# Design review: a minibinder against a viral A-type inclusion protein

The target was the viral A-type inclusion protein from a Chitinophagaceae bacterium.

Target sequence: MKKIVLPLLLVIVAFACNNNHDGHKPSDKAPKTLEDSLVKDIDDGHIVGMSKMAKLHKAQQNVKRALDSIAVLPVKTQQAAAEYVAALNKAAEDLNYADFAMEKWMTEYNPDSSLNDKEKRLQYLHSEQMKVDKMKNAILNSLQKADSILQITK

Starting binder sequence: SRRRRLFRIWRELYKIFEEYLLVDEDDEEEAERVFERLKRFVREHPESEQYLDYLRLPAREFFPDDPEALEEVLSRIKELKELAEEARRRR

Backbone model:
């Protein structure tokens, strides 16, 4: 009954209340301040993005393997696959950028930035939340593109 | 700082765990070598205990359609948690 927990929850929500993903219900864990809220959002976004990195690195391997397989074929066959090769290269670029974006953000993020200046700290944390969101989207989009191009043929 | 150090610990813990996930299914010897490195990291960095439950997220993402592989990995995460708790109690 693995994902049935989720469908059962949807059924229960439909019976008890409109199926909502809302934060209007009393939350078990609410941040106490705006700063705490931003830190939590950043940490959650990082964890979610990081959770996809093993899959992203596997996609990088699969795209490279596909490219390498084509590169050893007869020249006429390579020419016939030129559009597919171009799509694979673009997918590799997007995966590599997403990989770089995660690494860059982890290197640059300073969780202790501006501790003595509340206004600067809030501005920094808001900016970092936006960067994490962009990074997560880059990861998700690169995976979707790679899946589409490879058609999950592994 | 403590927060910066914890951030680096999470990053390294995840890297070793990802390496474990990426080992070829047929290469049990390499899988065990990587898992031993993961256990050693957890022993050396007891602060990593707070992140071990988060490893379930990448495990589920990596094995969405392989419940046997997922169950094995989740069991390994549980083993790491027990190791971390034991190491913490000795301090």
């Amino acid at each position: 009954m693995k994902k049935i927990v989720l469908p059962l929850l949807l059924v229960i929500v439909a019976f008890a209340c409109n199926n909502n993903h809302d934060g209007h219900k009393p939350s078990d864990k609410a941040p106490k301040t705006l700063e705490d809220s931003l830190v939590k959002d950043i940490d959650d976004g990082h964890i979610v993005g990081m959770s996809k990195m093993a899959k992203l690195h596997k996609a990088q391997q699969n795209v490279k393997r596909a490219l390498d397989s084509i590169a050893v074929l007869p020249v006429k066959t390579q020419q016939a696959a030129a559009e597919y090769v171009a799509a694979l290269n673009k997918a590799a670029e997007d995966l590599n950028y997403a990989d770089f974006a995660m690494e860059k953000w982890m290197t640059e993020y300073n969780p202790d930035s501006s501790l003595n200046d509340k206004e600067k700290r809030l501005q920094y944390l808001h900016s970092e939340q936006m960067k994490v969101d962009k990074m997560k989207n880059a990861i998700l989009n690169s995976l979707q593109k790679a899946d589409s191009i490879l058609q999950i043929t592994k | 700082s403590r927060r910066r150090r914890l951030f680096r610990i999470w990053r390294e813990l995840y890297k070793i765990f990802e390496e474990y996930l990426l080992v070829d299914e047929d290469d049990e010897e390499e899988a065990e070598r990587v898992f031993e490195r993961l256990k050693r990291f957890v022993r050396e960095h007891p602060e990593s205990e707070q992140y071990l439950d988060y490893l379930r997220l990448p495990a589920r993402e990596f094995f969405p359609d392989d419940p046997e592989a997922l169950e094995e990995v989740l069991s390994r995460i549980k083993e790491l948690k027990e190791l971390a708790e034991e190491a913490r109690r000795r301090r």

All structures and binding effects here were predicted from computer models of the interface, not measured.

## W10F, E18R and L57Y

In binder helix 1, W10 rested on target M50, while E18 touched target A54 and hydrogen-bonded to H57. In helix 3, L57 grazed target I47 and S51. According to the prediction, this candidate bound far worse than the starting design, which remained the running best. No reliable pose emerged, and no single swap could be blamed.

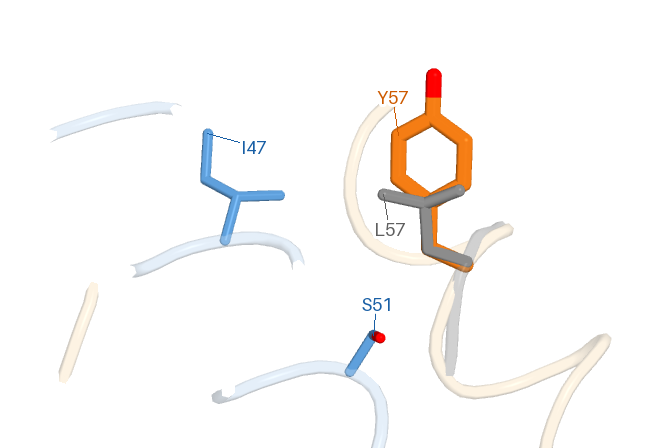
L57Y overlaid on the earlier pose, with the old side chain gray, the new one orange and target I47 and S51 blue. The close-ups each come from a single predicted structure, whose polar contacts are dashed; a bond that most other predictions lack is treated as absent in the text.

## L21P

L21, in binder helix 1, only brushed target A54. The proline candidate was predicted to underperform the running best by a wide margin and was dropped. It could not be placed with confidence, plausibly because proline lacks a backbone amide hydrogen and disrupted the helix.

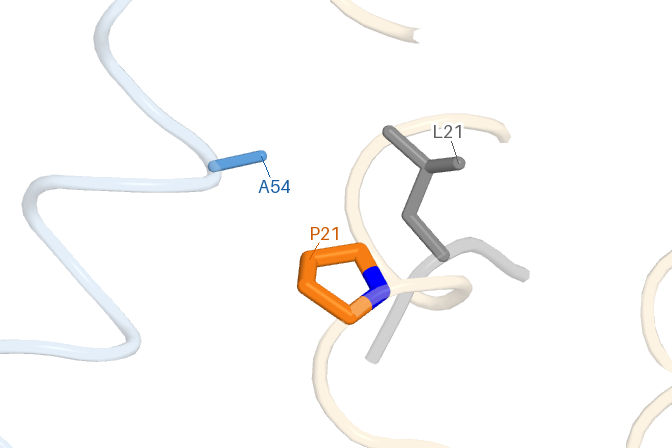
L21P overlaid on the earlier pose, beside target A54.

## R3L

R3, early in binder helix 1, lay against target P111 and near the positively charged R121. The model marked R3L as probably a better binder, and it became the running best. In a shifted pose, leucine contacted target P111 and D112. Binder W10 gained a hydrogen bond to target H46, although binder R11 lost its salt bridge to target E103. Relief of repulsion from R121 may explain the gain.

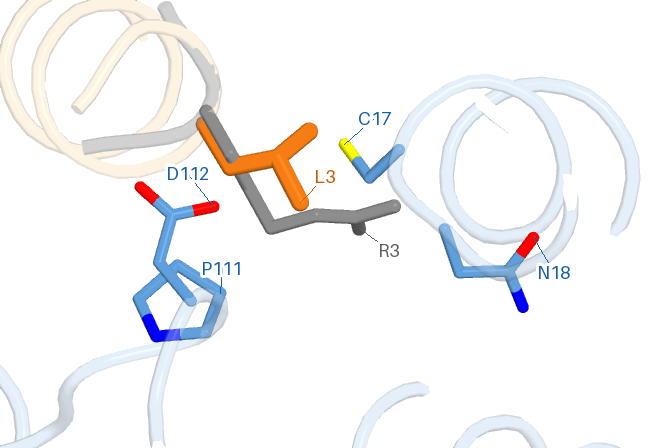
R3L in the new pose, with target C17, N18, P111 and D112.

## P58E

P58, in binder helix 3, sat against target S51. With glutamate there, affinity was expected to hold about steady, and the swap was not kept. E58 retained that contact and hydrogen-bonded to the backbone of target A54, while binder Y14 lost its own bond to that backbone. The two changes may have cancelled out.

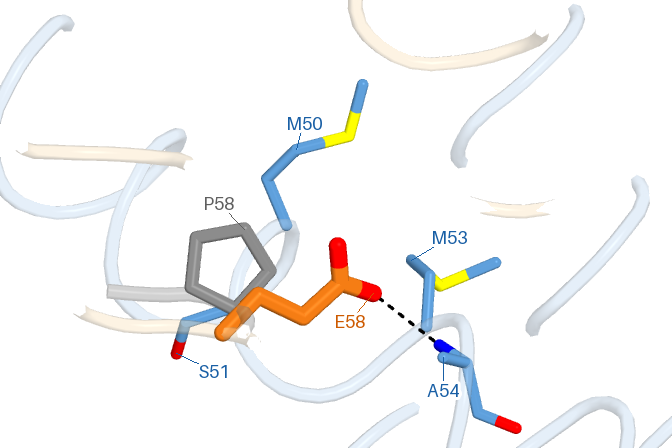
P58E with target M50, S51, M53 and A54.

## R4Q

R4, in binder helix 1, leaned on target loop residues N110 and P111. When binding was modelled, R4Q hurt it, so arginine stayed. Glutamine still touched P111 and hydrogen-bonded to N110, so the contacts did not explain the loss. One possibility is that a positive charge suited the nearby target D112.

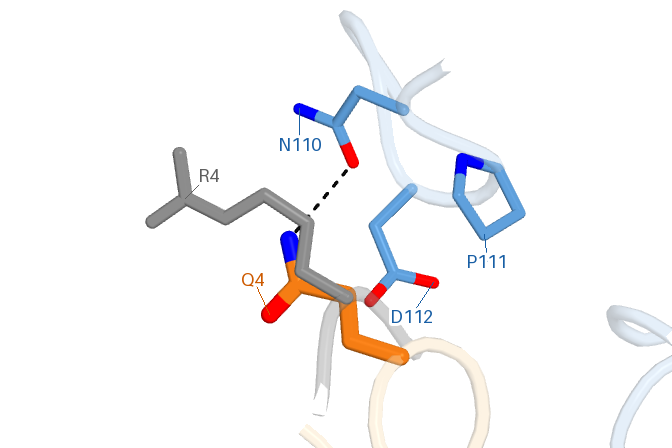
R4Q with target N110, P111 and D112.

## L22E

L22, late in binder helix 1, made glancing contact with target A54, H57 and K58. This candidate's predicted binding was far weaker than that of the running best, and it was discarded. No dependable pose was found. Despite the nearby lysine, this part of the target may prefer a nonpolar partner to a carboxylate, which is costly to strip of water.

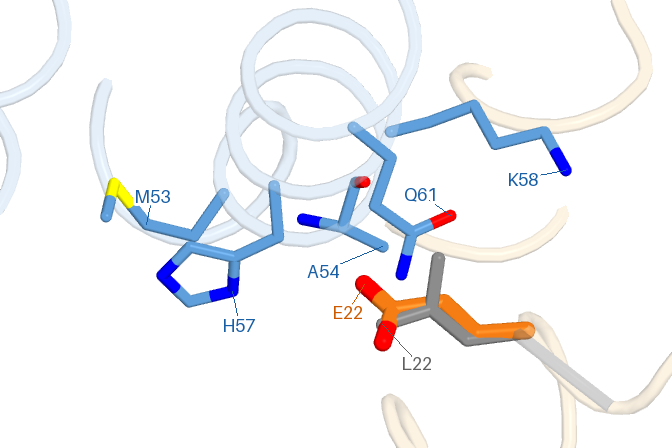
L22E overlaid on the earlier pose, near target A54, H57 and K58.

## R4K, Y14K and E18K

All three swaps fell in binder helix 1. R4 touched target N110 and P111, Y14 lay on target M50 and M53 and bonded to the backbones of M50 and A54, and E18 met target A54 and H57. The prediction had this candidate binding far worse, and it was set aside without a credible pose. Lysines near the target's basic K52, K55 and K58 may have been repelled, but no swap was isolated.

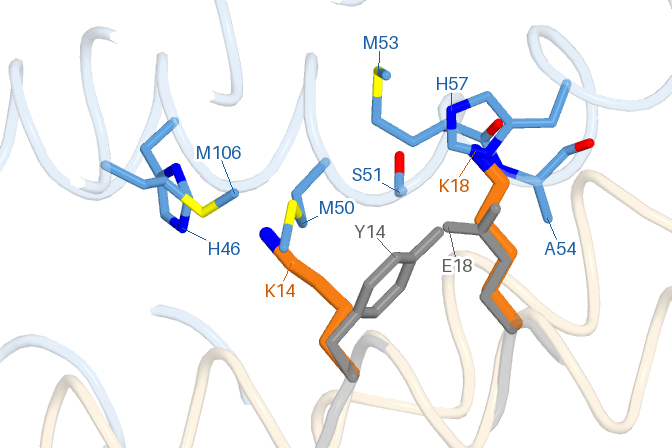
Y14K and E18K overlaid on the earlier pose, near target M50, M53, A54 and H57.

## R11V

R11, in binder helix 1, touched target M106 and hydrogen-bonded to its backbone. The valine candidate outperformed the running best in the model and replaced it. Valine kept the M106 contact without the bond, and as the pose shifted, binder F7 reached target H46 and binder F62 reached target K58. A compact nonpolar side chain probably suited the methionine and let neighbouring residues settle.

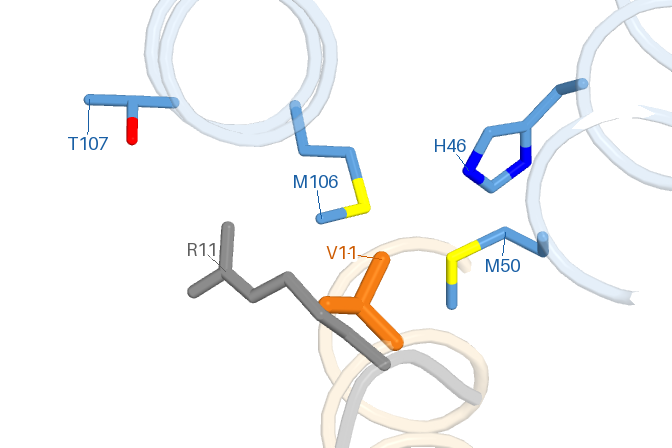
R11V with target H46, M50, M106 and T107.

## Y14N

By this point Y14, midway along binder helix 1, contacted only target M50. Y14N was computed to be a likely better binder and was carried forward. Asparagine also lay against M50, while the pose shifted and binder R4 lost a backbone hydrogen bond to target D112. These contacts did not account for the gain, though the ring appeared dispensable.

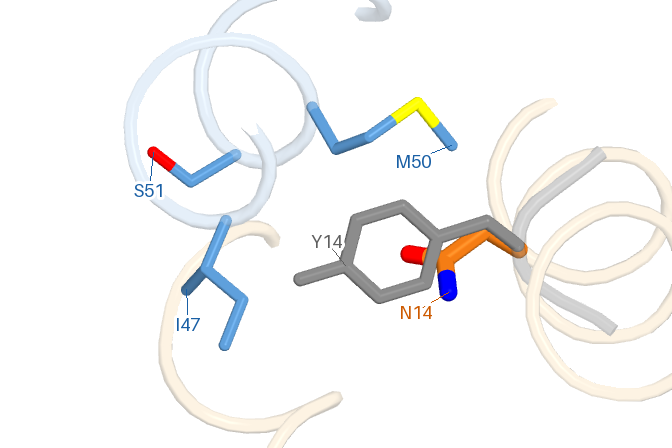
Y14N with target I47, M50 and S51.

## L6K, E18R and R60M

Binder L6 in helix 1 and R60 in helix 3 had no consistent target contact, whereas E18 touched target M53 and A54 and hydrogen-bonded to H57. With all three swaps, affinity was expected to fall sharply, and none was kept. The binder adopted a different pose, with K6 against target K76 and neither R18 nor M60 steadily engaged. E18R had now appeared in two heavy predicted losses, making it suspect without proving it responsible.

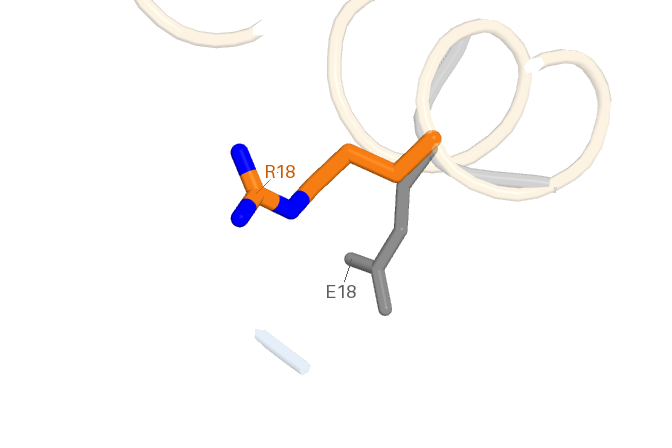
E18R, with the old binder overlaid on the new pose and no target residue near enough to draw.

## P58L

Binder P58 still rested on target S51 from helix 3. In the computed evaluation, leucine hurt binding badly, and proline was retained. L58 still met S51, but binder L21 and L22 lost contact with target A54 and K58 respectively, and binder E61 lost its salt bridge to target K55. Since glutamate had been tolerated, leucine's branched bulk seemed a likelier cause than the loss of proline.

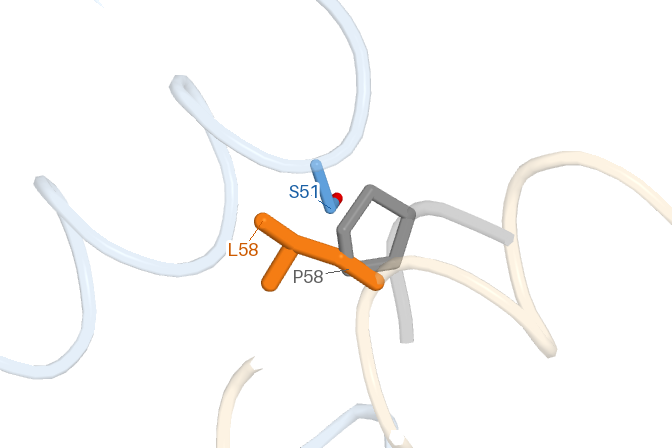
P58L with target S51.

## F7N, V11I and Q50H

In binder helix 1, F7 nestled among target H46, W105, M106, Y109 and P111, and V11 touched M106. Binder Q50, in helix 3, had no steady partner. This candidate's modelled binding was much weaker than that of the running best, which stood. N7 only skimmed Y109 and P111, I11 touched H46 and M106, and H50 stayed unengaged. Binder R8 and W10 also lost hydrogen bonds to the target. Removing the ring was a plausible cause, though it was not tested alone.

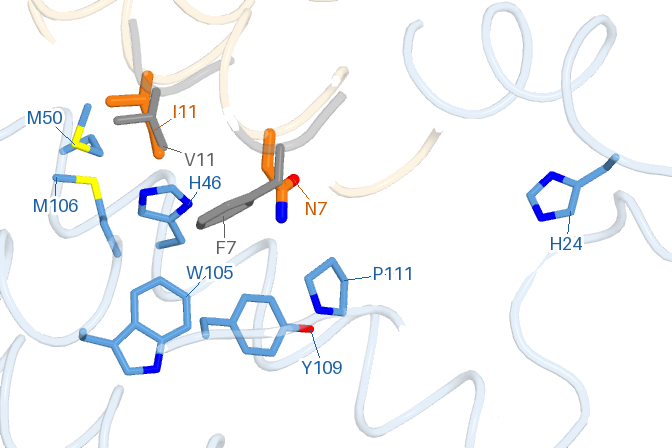
F7N and V11I with target H46, W105, M106, Y109 and P111.

## W10K, E18D and Y54I

In binder helix 1, W10 hydrogen-bonded to target H46 and touched I47, while E18 contacted target M53, A54 and H57. In helix 3, Y54 lay on target F15 and I47. According to the prediction, this candidate bound better, and all three swaps entered the running best.

K10 formed a salt bridge with target D43 and lay along M50. The shorter D18 kept only A54, I54 kept I47, and binder L22 gained target H57. The new charge pair may have helped, but the credit belonged to the whole set.

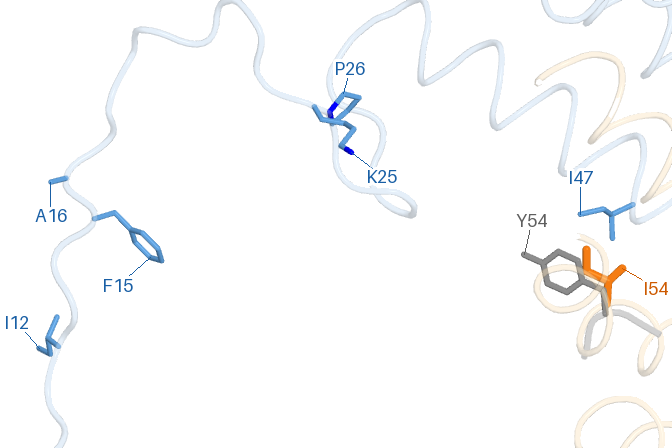
Y54I with target residues including F15, P26 and I47.

## L3N, D18Q and L57N

In binder helix 1, L3 touched target P111 and D112, and D18 touched target A54. In helix 3, L57 grazed target I47 and S51. The candidate roughly matched the running best in predicted binding and was not adopted. All three positions kept their partners, and N3 added a hydrogen bond to D112, while binder E61 lost its packing against target K52. These sites seemed to tolerate neutral polar residues, although opposing effects could have been hidden.

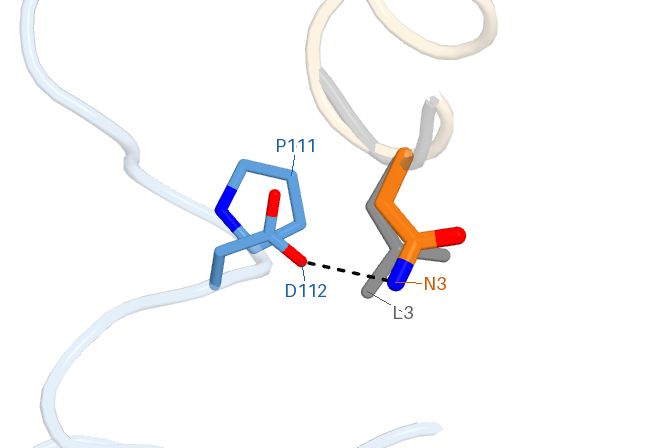
L3N with target P111 and D112.

## R4Y, F7D and E61R

In binder helix 1, R4 engaged the target loop from N110 to D112, and F7 filled the patch around target W105. In helix 3, E61 formed salt bridges with target K52 and K55. The model flagged this candidate as probably a far worse binder, and it was dropped. It gave no trustworthy pose. An acid in a nonpolar patch and an arginine facing two lysines were both plausible liabilities.

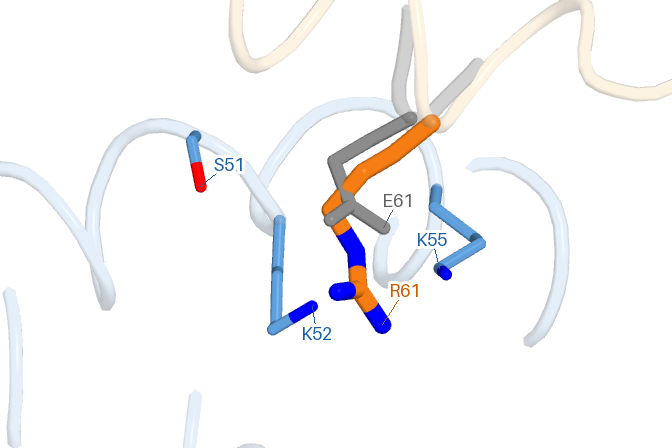
E61R overlaid on the earlier pose, near target S51, K52 and K55.

## F7R

This swap changed only binder F7, the helix 1 ring against target H46, W105, M106, Y109 and P111. With arginine there, affinity was expected to drop steeply, so phenylalanine stayed. R7 hydrogen-bonded to the backbones of M106 and Y109 but no longer touched H46 or W105. Polar bonds apparently could not replace aromatic packing.

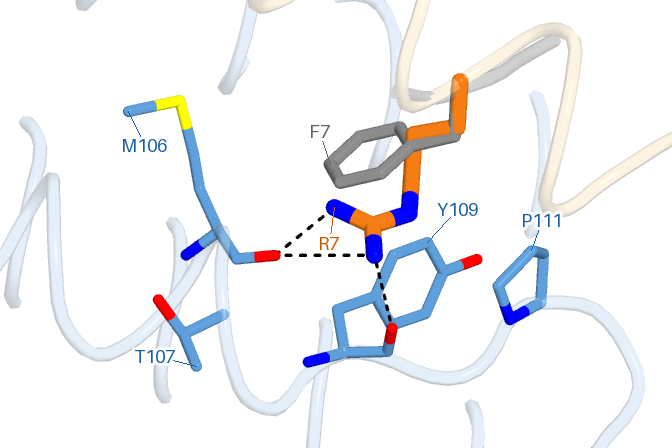
F7R in the new pose, with target M106, T107, Y109 and P111.

## S1A

S1, in the binder's N-terminal loop, hydrogen-bonded to target D112. Alanine made little difference to modelled binding and was not kept. The backbones of binder A1, L3 and R4 all bonded to D112, suggesting that the serine hydroxyl was replaceable.

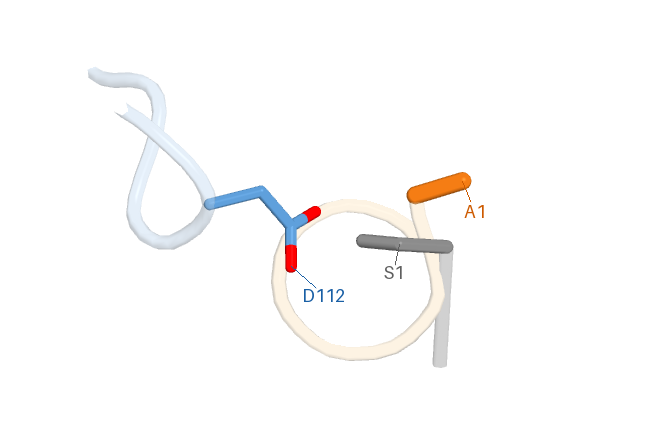
S1A with target D112.

## R4Y, V11E and N14E

Along binder helix 1, R4 engaged target N110, P111 and D112, V11 touched target M106, and N14 touched target M50. Predicted binding for this candidate was far weaker than for the running best, which stayed unchanged. No convincing pose resulted. Two carboxylates facing methionines may have been unfavorable, as may the loss of R4, but their effects could not be separated.

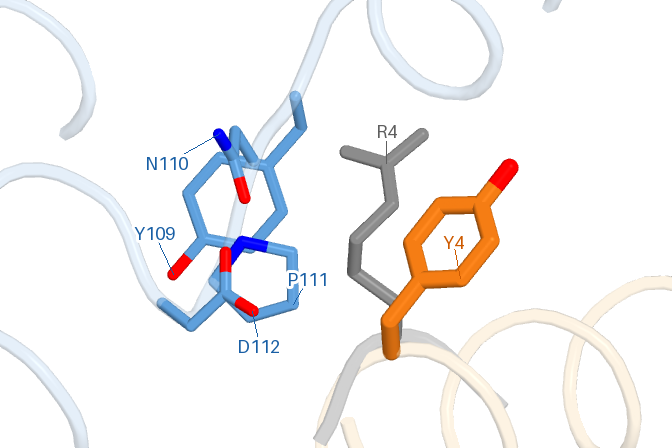
R4Y overlaid on the earlier pose, near target Y109, N110, P111 and D112.

## R3L, W10K, R11V, Y14N, E18D and Y54I together

The overall best design carried these six swaps. It was predicted to bind far better than the start, with a confidently modelled interface.

Final binder sequence: SRLRRLFRIKVELNKIFDEYLLVDEDDEEEAERVFERLKRFVREHPESEQYLDILRLPAREFFPDDPEALEEVLSRIKELKELAEEARRRR

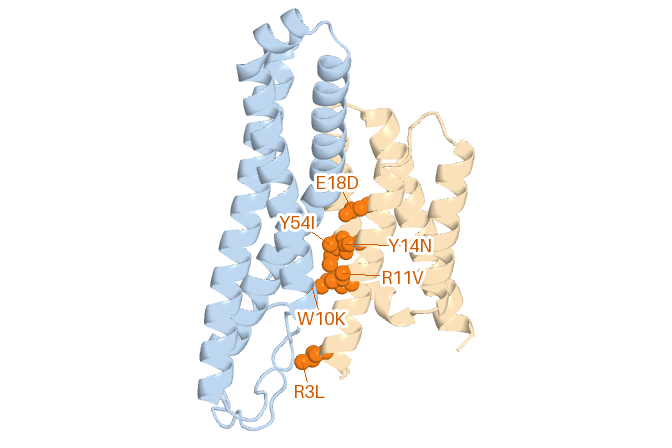
The final complex, with the target pale blue, the binder pale orange and side chains that differ from the start as orange spheres.

On binder helix 1, the predictions favored an aromatic F7 against target H46, W105, M106, Y109 and P111. They also favored arginine at position 4 and an uncharged residue at position 3 beside the target's N110 to D112 loop, valine at 11 against target M106, and asparagine over tyrosine at 14 against target M50. Leucines at 21 and 22 suited the surface around target A54, even when their contacts looked marginal.

On binder helix 3, position 58 accepted proline or glutamate beside target S51. The favored design paired an acidic E61 with target K52 and K55, and placed F62, which was never varied, against target A54, K55 and K58. Binder K10 opposite target D43, the short D18 and the nonpolar I54 were supported only as a group.

The predictions argued against binder swaps R4Q, F7R, L21P, L22E and P58L individually. Less certainly, because the evidence came from combined swaps, they disfavored other polar residues at 7, positive charge at 14, 18 or 61, and acids at 11 and 14. An added hydrogen bond alone was a poor guide to predicted improvement.